Side-chain swaps in a minibinder against TusB

The target was Protein TusB from Buchnera aphidicola subsp. Acyrthosiphon pisum.

Target sequence: MLHTLMKSPFETNVSLVISMLKKSDDFLALQDGVLIALKDNIFLKSIIMSPVKLYLIKEDVYARGIRKNISREFILINYIHFVSLTLKHKKQMTW

Starting binder sequence: GVEFELSEKQLKFFTKALRKKDPKSPPLRILKRLFLKHVEKGDEKLAQGAANATIILMLDEREEEALKFINQ

All structures and changes in binding described here were computed, and none was confirmed by measurement.

1. With F4Q, the binder's predicted hold on the target loosened greatly. Binder Phe4, in the first strand, had paired with target Gln92 through backbone hydrogen bonding and also packed against it. Glutamine kept the pairing but lost the packing, and nearby binder Val2 and Glu5 lost contacts too. The aromatic ring probably helped seat the strand.

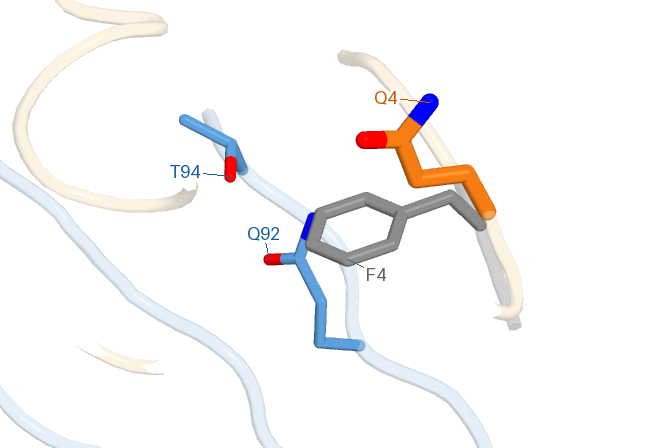
F4Q, with the old side chain in gray, the new one in orange, and target Gln92 and Thr94 in blue. The close-ups each come from a single predicted structure, whose polar contacts are dashed; the description keeps to bonds found in a majority of the models.

2. Q48W yielded a binder expected to grip the target less firmly than the incumbent, still the starting design. Both side chains, in the binder's third helix, rested against target Leu87. Farther along, binder Ile56 parted from target Gln92 and binder Leu57 from target Leu30, suggesting that the bulky indole disturbed how the helix lay.

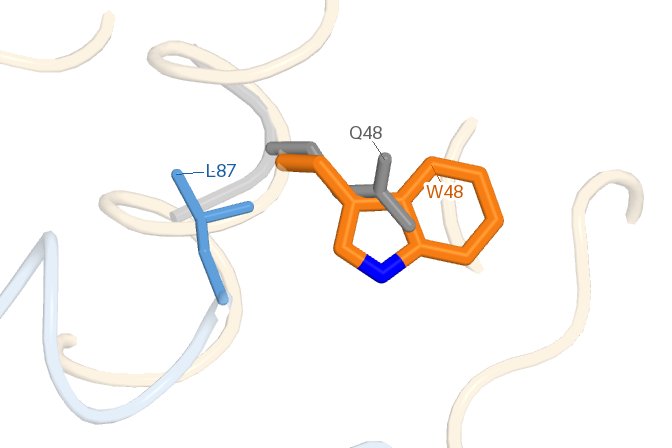
Q48W beside target Leu87.

3. The next swap was I30F, and predicted binding improved. Binder Ile30, in the second helix, had touched target Tyr79, whereas phenylalanine reached both Tyr79 and Ile80. The larger ring plausibly covered this hydrophobic patch better, even though binder Leu31 lost its packing against target Tyr79. This variant became the incumbent.

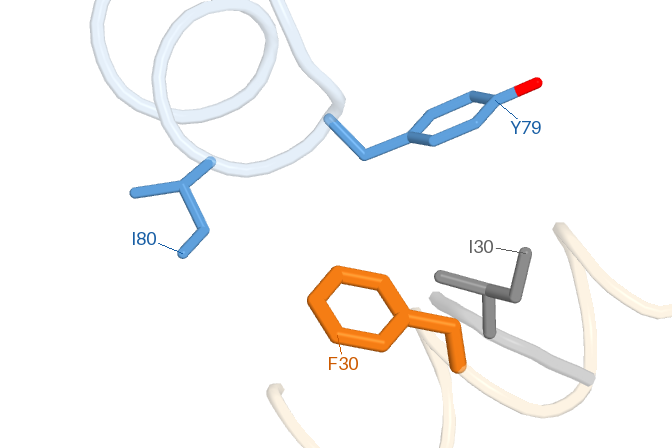
I30F with target Tyr79 and Ile80.

4. With N52R, the modelled hold weakened sharply. Binder Asn52, in the third helix, had leaned on target Thr86, and arginine kept that contact while hydrogen bonding to its backbone. However, the salt bridge from binder Glu3 to target Lys91 disappeared, as did the packing of binder Phe30 against target Ile80 and binder Ile56 against target Thr94. Accommodating the long side chain may have cost more than its bond returned.

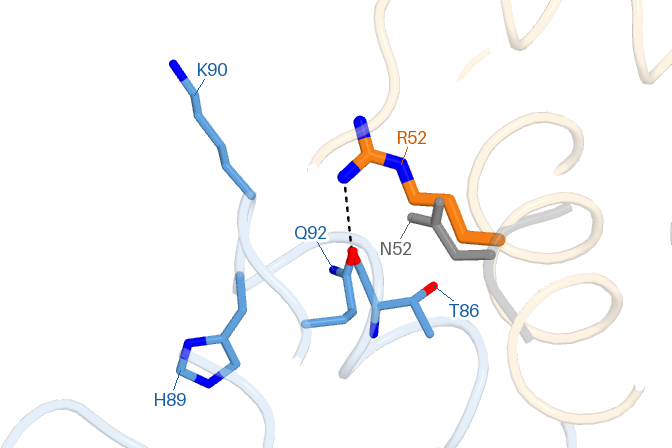
N52R among target Thr86, His89, Lys90 and Gln92.

5. L34E+R62H gave a binder predicted to grip more firmly than the incumbent. Binder Leu34, in the second helix, had only grazed target Val83, and glutamate made no lasting target contact. Neither did arginine or histidine at binder loop position 62. Elsewhere, some contacts with target Thr94 were lost, so the contacts did not explain the gain. Both swaps were carried forward, though neither could be credited alone.

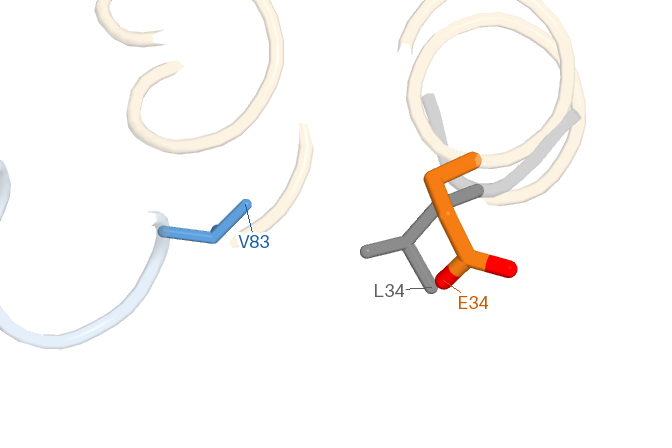
L34E near target Val83.

6. In the case of F4T, computed binding became far worse. Threonine preserved the strand pairing with target Gln92 and added a hydrogen bond to its backbone, but the ring's packing vanished. Binder Glu5 also came away from target Lys90 and Lys91. Although threonine generally suits strands, new polar contacts apparently could not replace phenylalanine's broad surface.

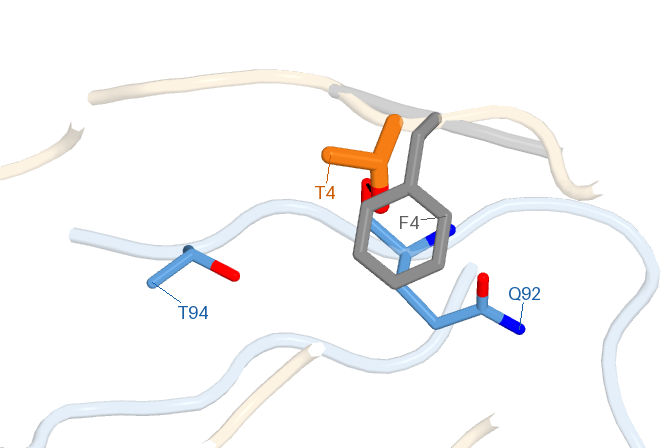
F4T alongside target Gln92 and Thr94.

7. With L31V+N52Q, the predicted hold slackened. Binder Leu31, in the second helix, had brushed target Tyr79 and Val83, while valine brushed only Tyr79. Binder Gln52 stayed against target Thr86 and added hydrogen bonds to its side chain and backbone, and binder Leu57 shifted from target Leu30 to Phe82. Extra hydrogen bonding again failed to bring a gain, though either swap could have caused the decline.

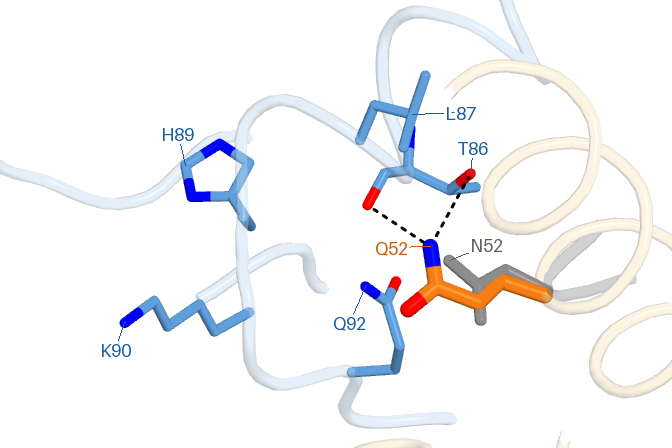
N52Q with target Thr86, Leu87, His89, Lys90 and Gln92.

8. N52V produced a binder expected to grip about as firmly as the incumbent. Valine retained the contact with target Thr86 and also reached Gln92. Elsewhere, binder Leu46 met target Leu87, but binder Glu3 lost its salt bridge and binder Lys45 approached the like charge of target Lys90. Gains and losses may have cancelled, and the swap was not kept.

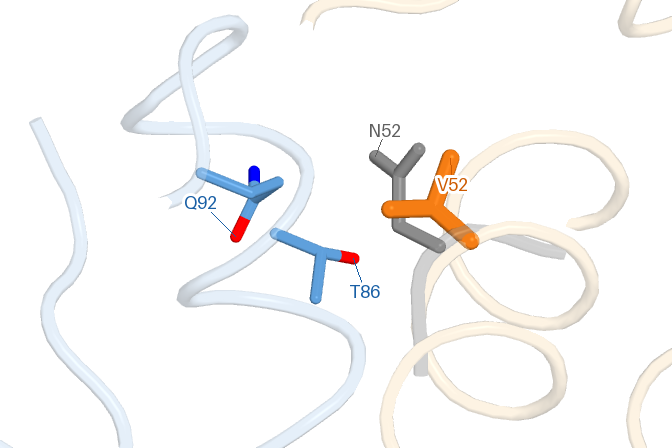
N52V beside target Thr86 and Gln92.

9. For Q48L, predicted binding improved slightly. Leucine lay against target Leu87 as glutamine had, and no other contacts changed. A medium-sized nonpolar side chain probably matched this hydrophobic neighbour better than an amide did, without the bulk of tryptophan. The swap joined the incumbent.

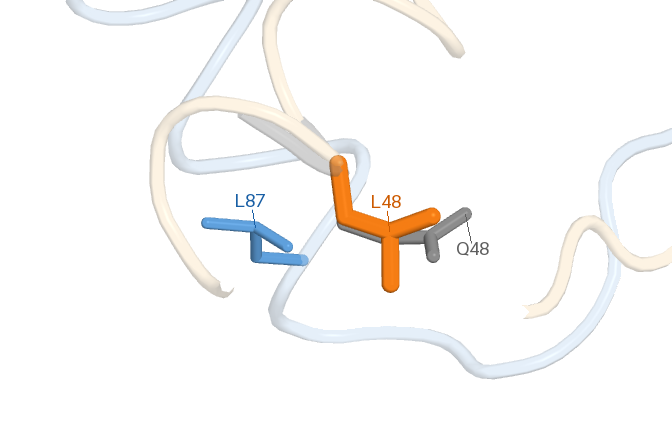
Q48L next to target Leu87.

10. With H38Y+N52R, the computed hold loosened. Binder His38, in the second helix, had made no persistent target contact, and tyrosine merely skimmed target Val83. Binder Arg52 hydrogen bonded to the backbone of target Thr86 and His89, while binder Glu5 lost its packing against target Lys91. Arginine's earlier result made it the likelier cause, but this pair did not separate the effects.

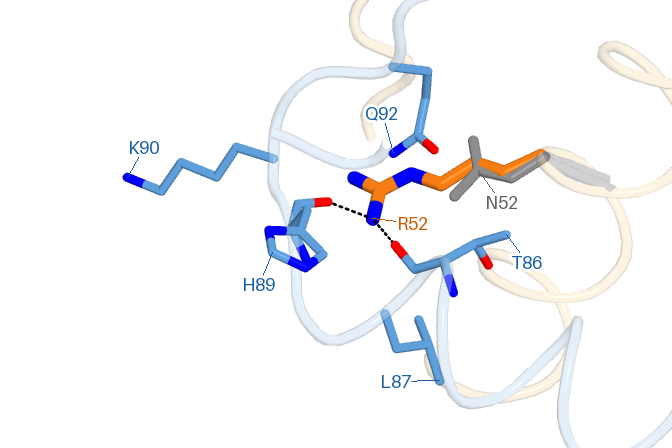
N52R amid target Thr86, Leu87, His89, Lys90 and Gln92.

11. N52R alone yielded a binder predicted to grip less firmly than the incumbent, so the tyrosine swap was not needed for a decline. Arginine again bonded to the backbone of target Thr86 and His89. Binder Glu5 traded packing against target Lys91 for a salt bridge with Lys90, and binder Lys45 replaced Leu48 against target Leu87. The long side chain seemed to fit only by rearranging other contacts.

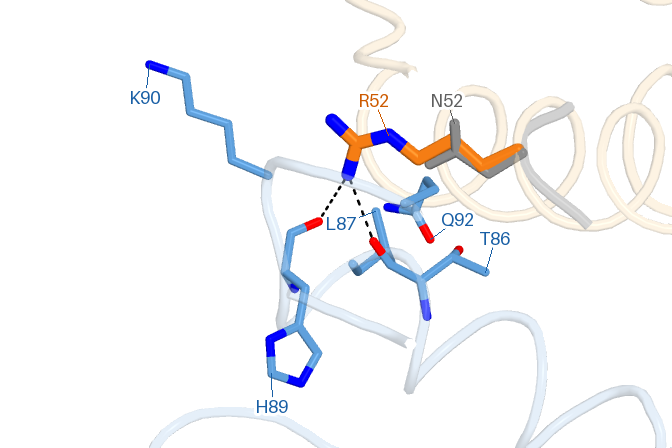
N52R with target Thr86, Leu87, His89, Lys90 and Gln92.

12. When the swap was F4L, modelled binding worsened greatly. Leucine kept the backbone pairing with target Gln92 but did not pack against it. Binder Glu3 also lost touch with target Met1 and Met93, and binder Glu5 with target Lys90. Together with the glutamine and threonine variants, this suggested that the site needed the ring's size or flat shape, beyond simple hydrophobicity.

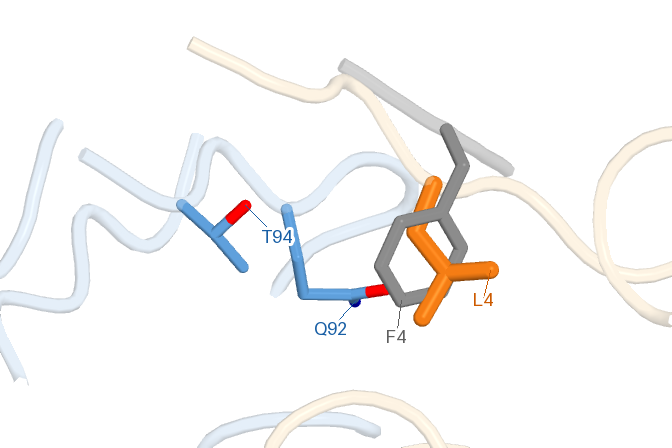
F4L near target Gln92 and Thr94.

13. With E3M+K45E, the predicted hold was essentially unchanged. Methionine in the binder's first strand preserved packing against target Met1 and Met93 but gave up the salt bridge to Lys91. Binder position 45, in the third helix, only grazed target Leu87 with either charge. A new salt bridge from binder Asp60 to target Lys7 may have offset the loss. The incumbent stayed.

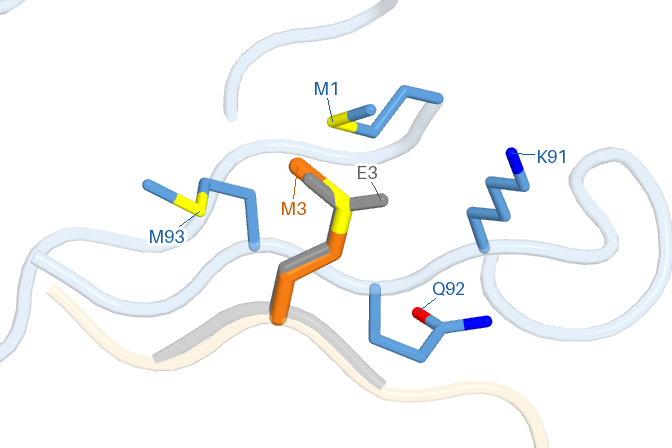
E3M among target Met1, Lys91, Gln92 and Met93.

14. E3V+N52T gave a binder computed to grip about as firmly as the incumbent. Binder Val3 still touched target Met93 but lost Met1 and the bridge to Lys91. Binder Thr52, branched like valine, reached target Gln92 as well as Thr86, and binder Leu46 took over from Leu48 against target Leu87. The swaps may have been individually neutral or offsetting, and neither was kept.

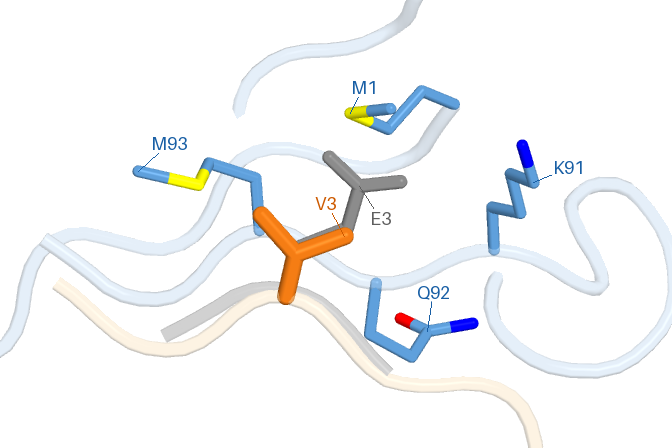
E3V with target Met1, Lys91, Gln92 and Met93.

15. For N52V, now in a binder carrying Leu48, predicted binding held roughly steady. Valine again touched target Thr86 and Gln92, perhaps compensating as binder Glu3 and Glu5 lost their contacts with target Lys91 and binder Leu48 left target Leu87. The incumbent remained.

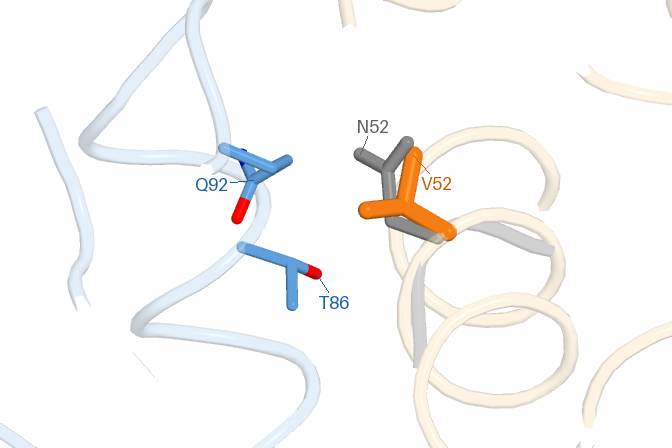
N52V alongside target Thr86 and Gln92.

The best design overall carried I30F+L34E+Q48L+R62H. It was predicted to bind far better than the starting design, and its interface was modelled with confidence.

Final binder sequence: GVEFELSEKQLKFFTKALRKKDPKSPPLRFLKREFLKHVEKGDEKLALGAANATIILMLDEHEEEALKFINQ

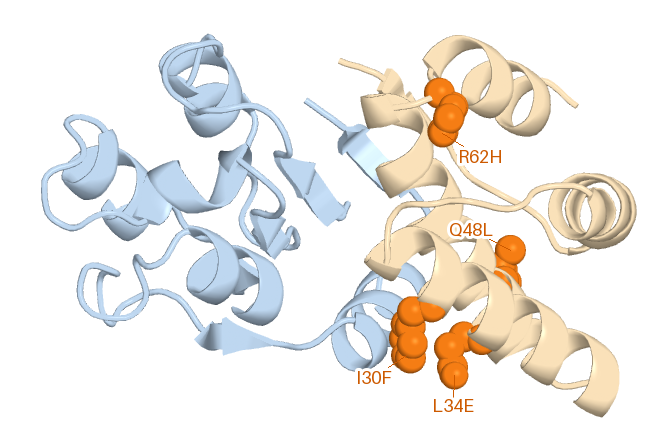
The final complex, with the target in pale blue, the binder in pale orange, and side chains that differ from the start as orange spheres.

Against TusB, the predictions favored a binder strand paired through Val2 and Phe4 with the backbone of target Thr94 and Gln92. Phenylalanine was strongly preferred at binder position 4, where glutamine, threonine and leucine each cost a great deal despite preserving the pairing. Binder position 3 was more forgiving: variants with nonpolar side chains that still touched target Met93 held level without the salt bridge, although each carried a second swap.

In the binder's helices, the predictions favored an aromatic ring at position 30 over target Tyr79 and Ile80 and, slightly, leucine at position 48 beside target Leu87. Binder Ala53 and Ile56 supplied nonpolar packing around target Phe82 but were never varied. Binder Glu34 and His62 were favored as a pair without lasting target contacts. Beside target Thr86, binder position 52 suited a compact side chain such as asparagine or valine. The predictions argued against tryptophan at binder position 48 and against arginine, and possibly glutamine, at 52, even though those longer side chains at 52 added hydrogen bonds.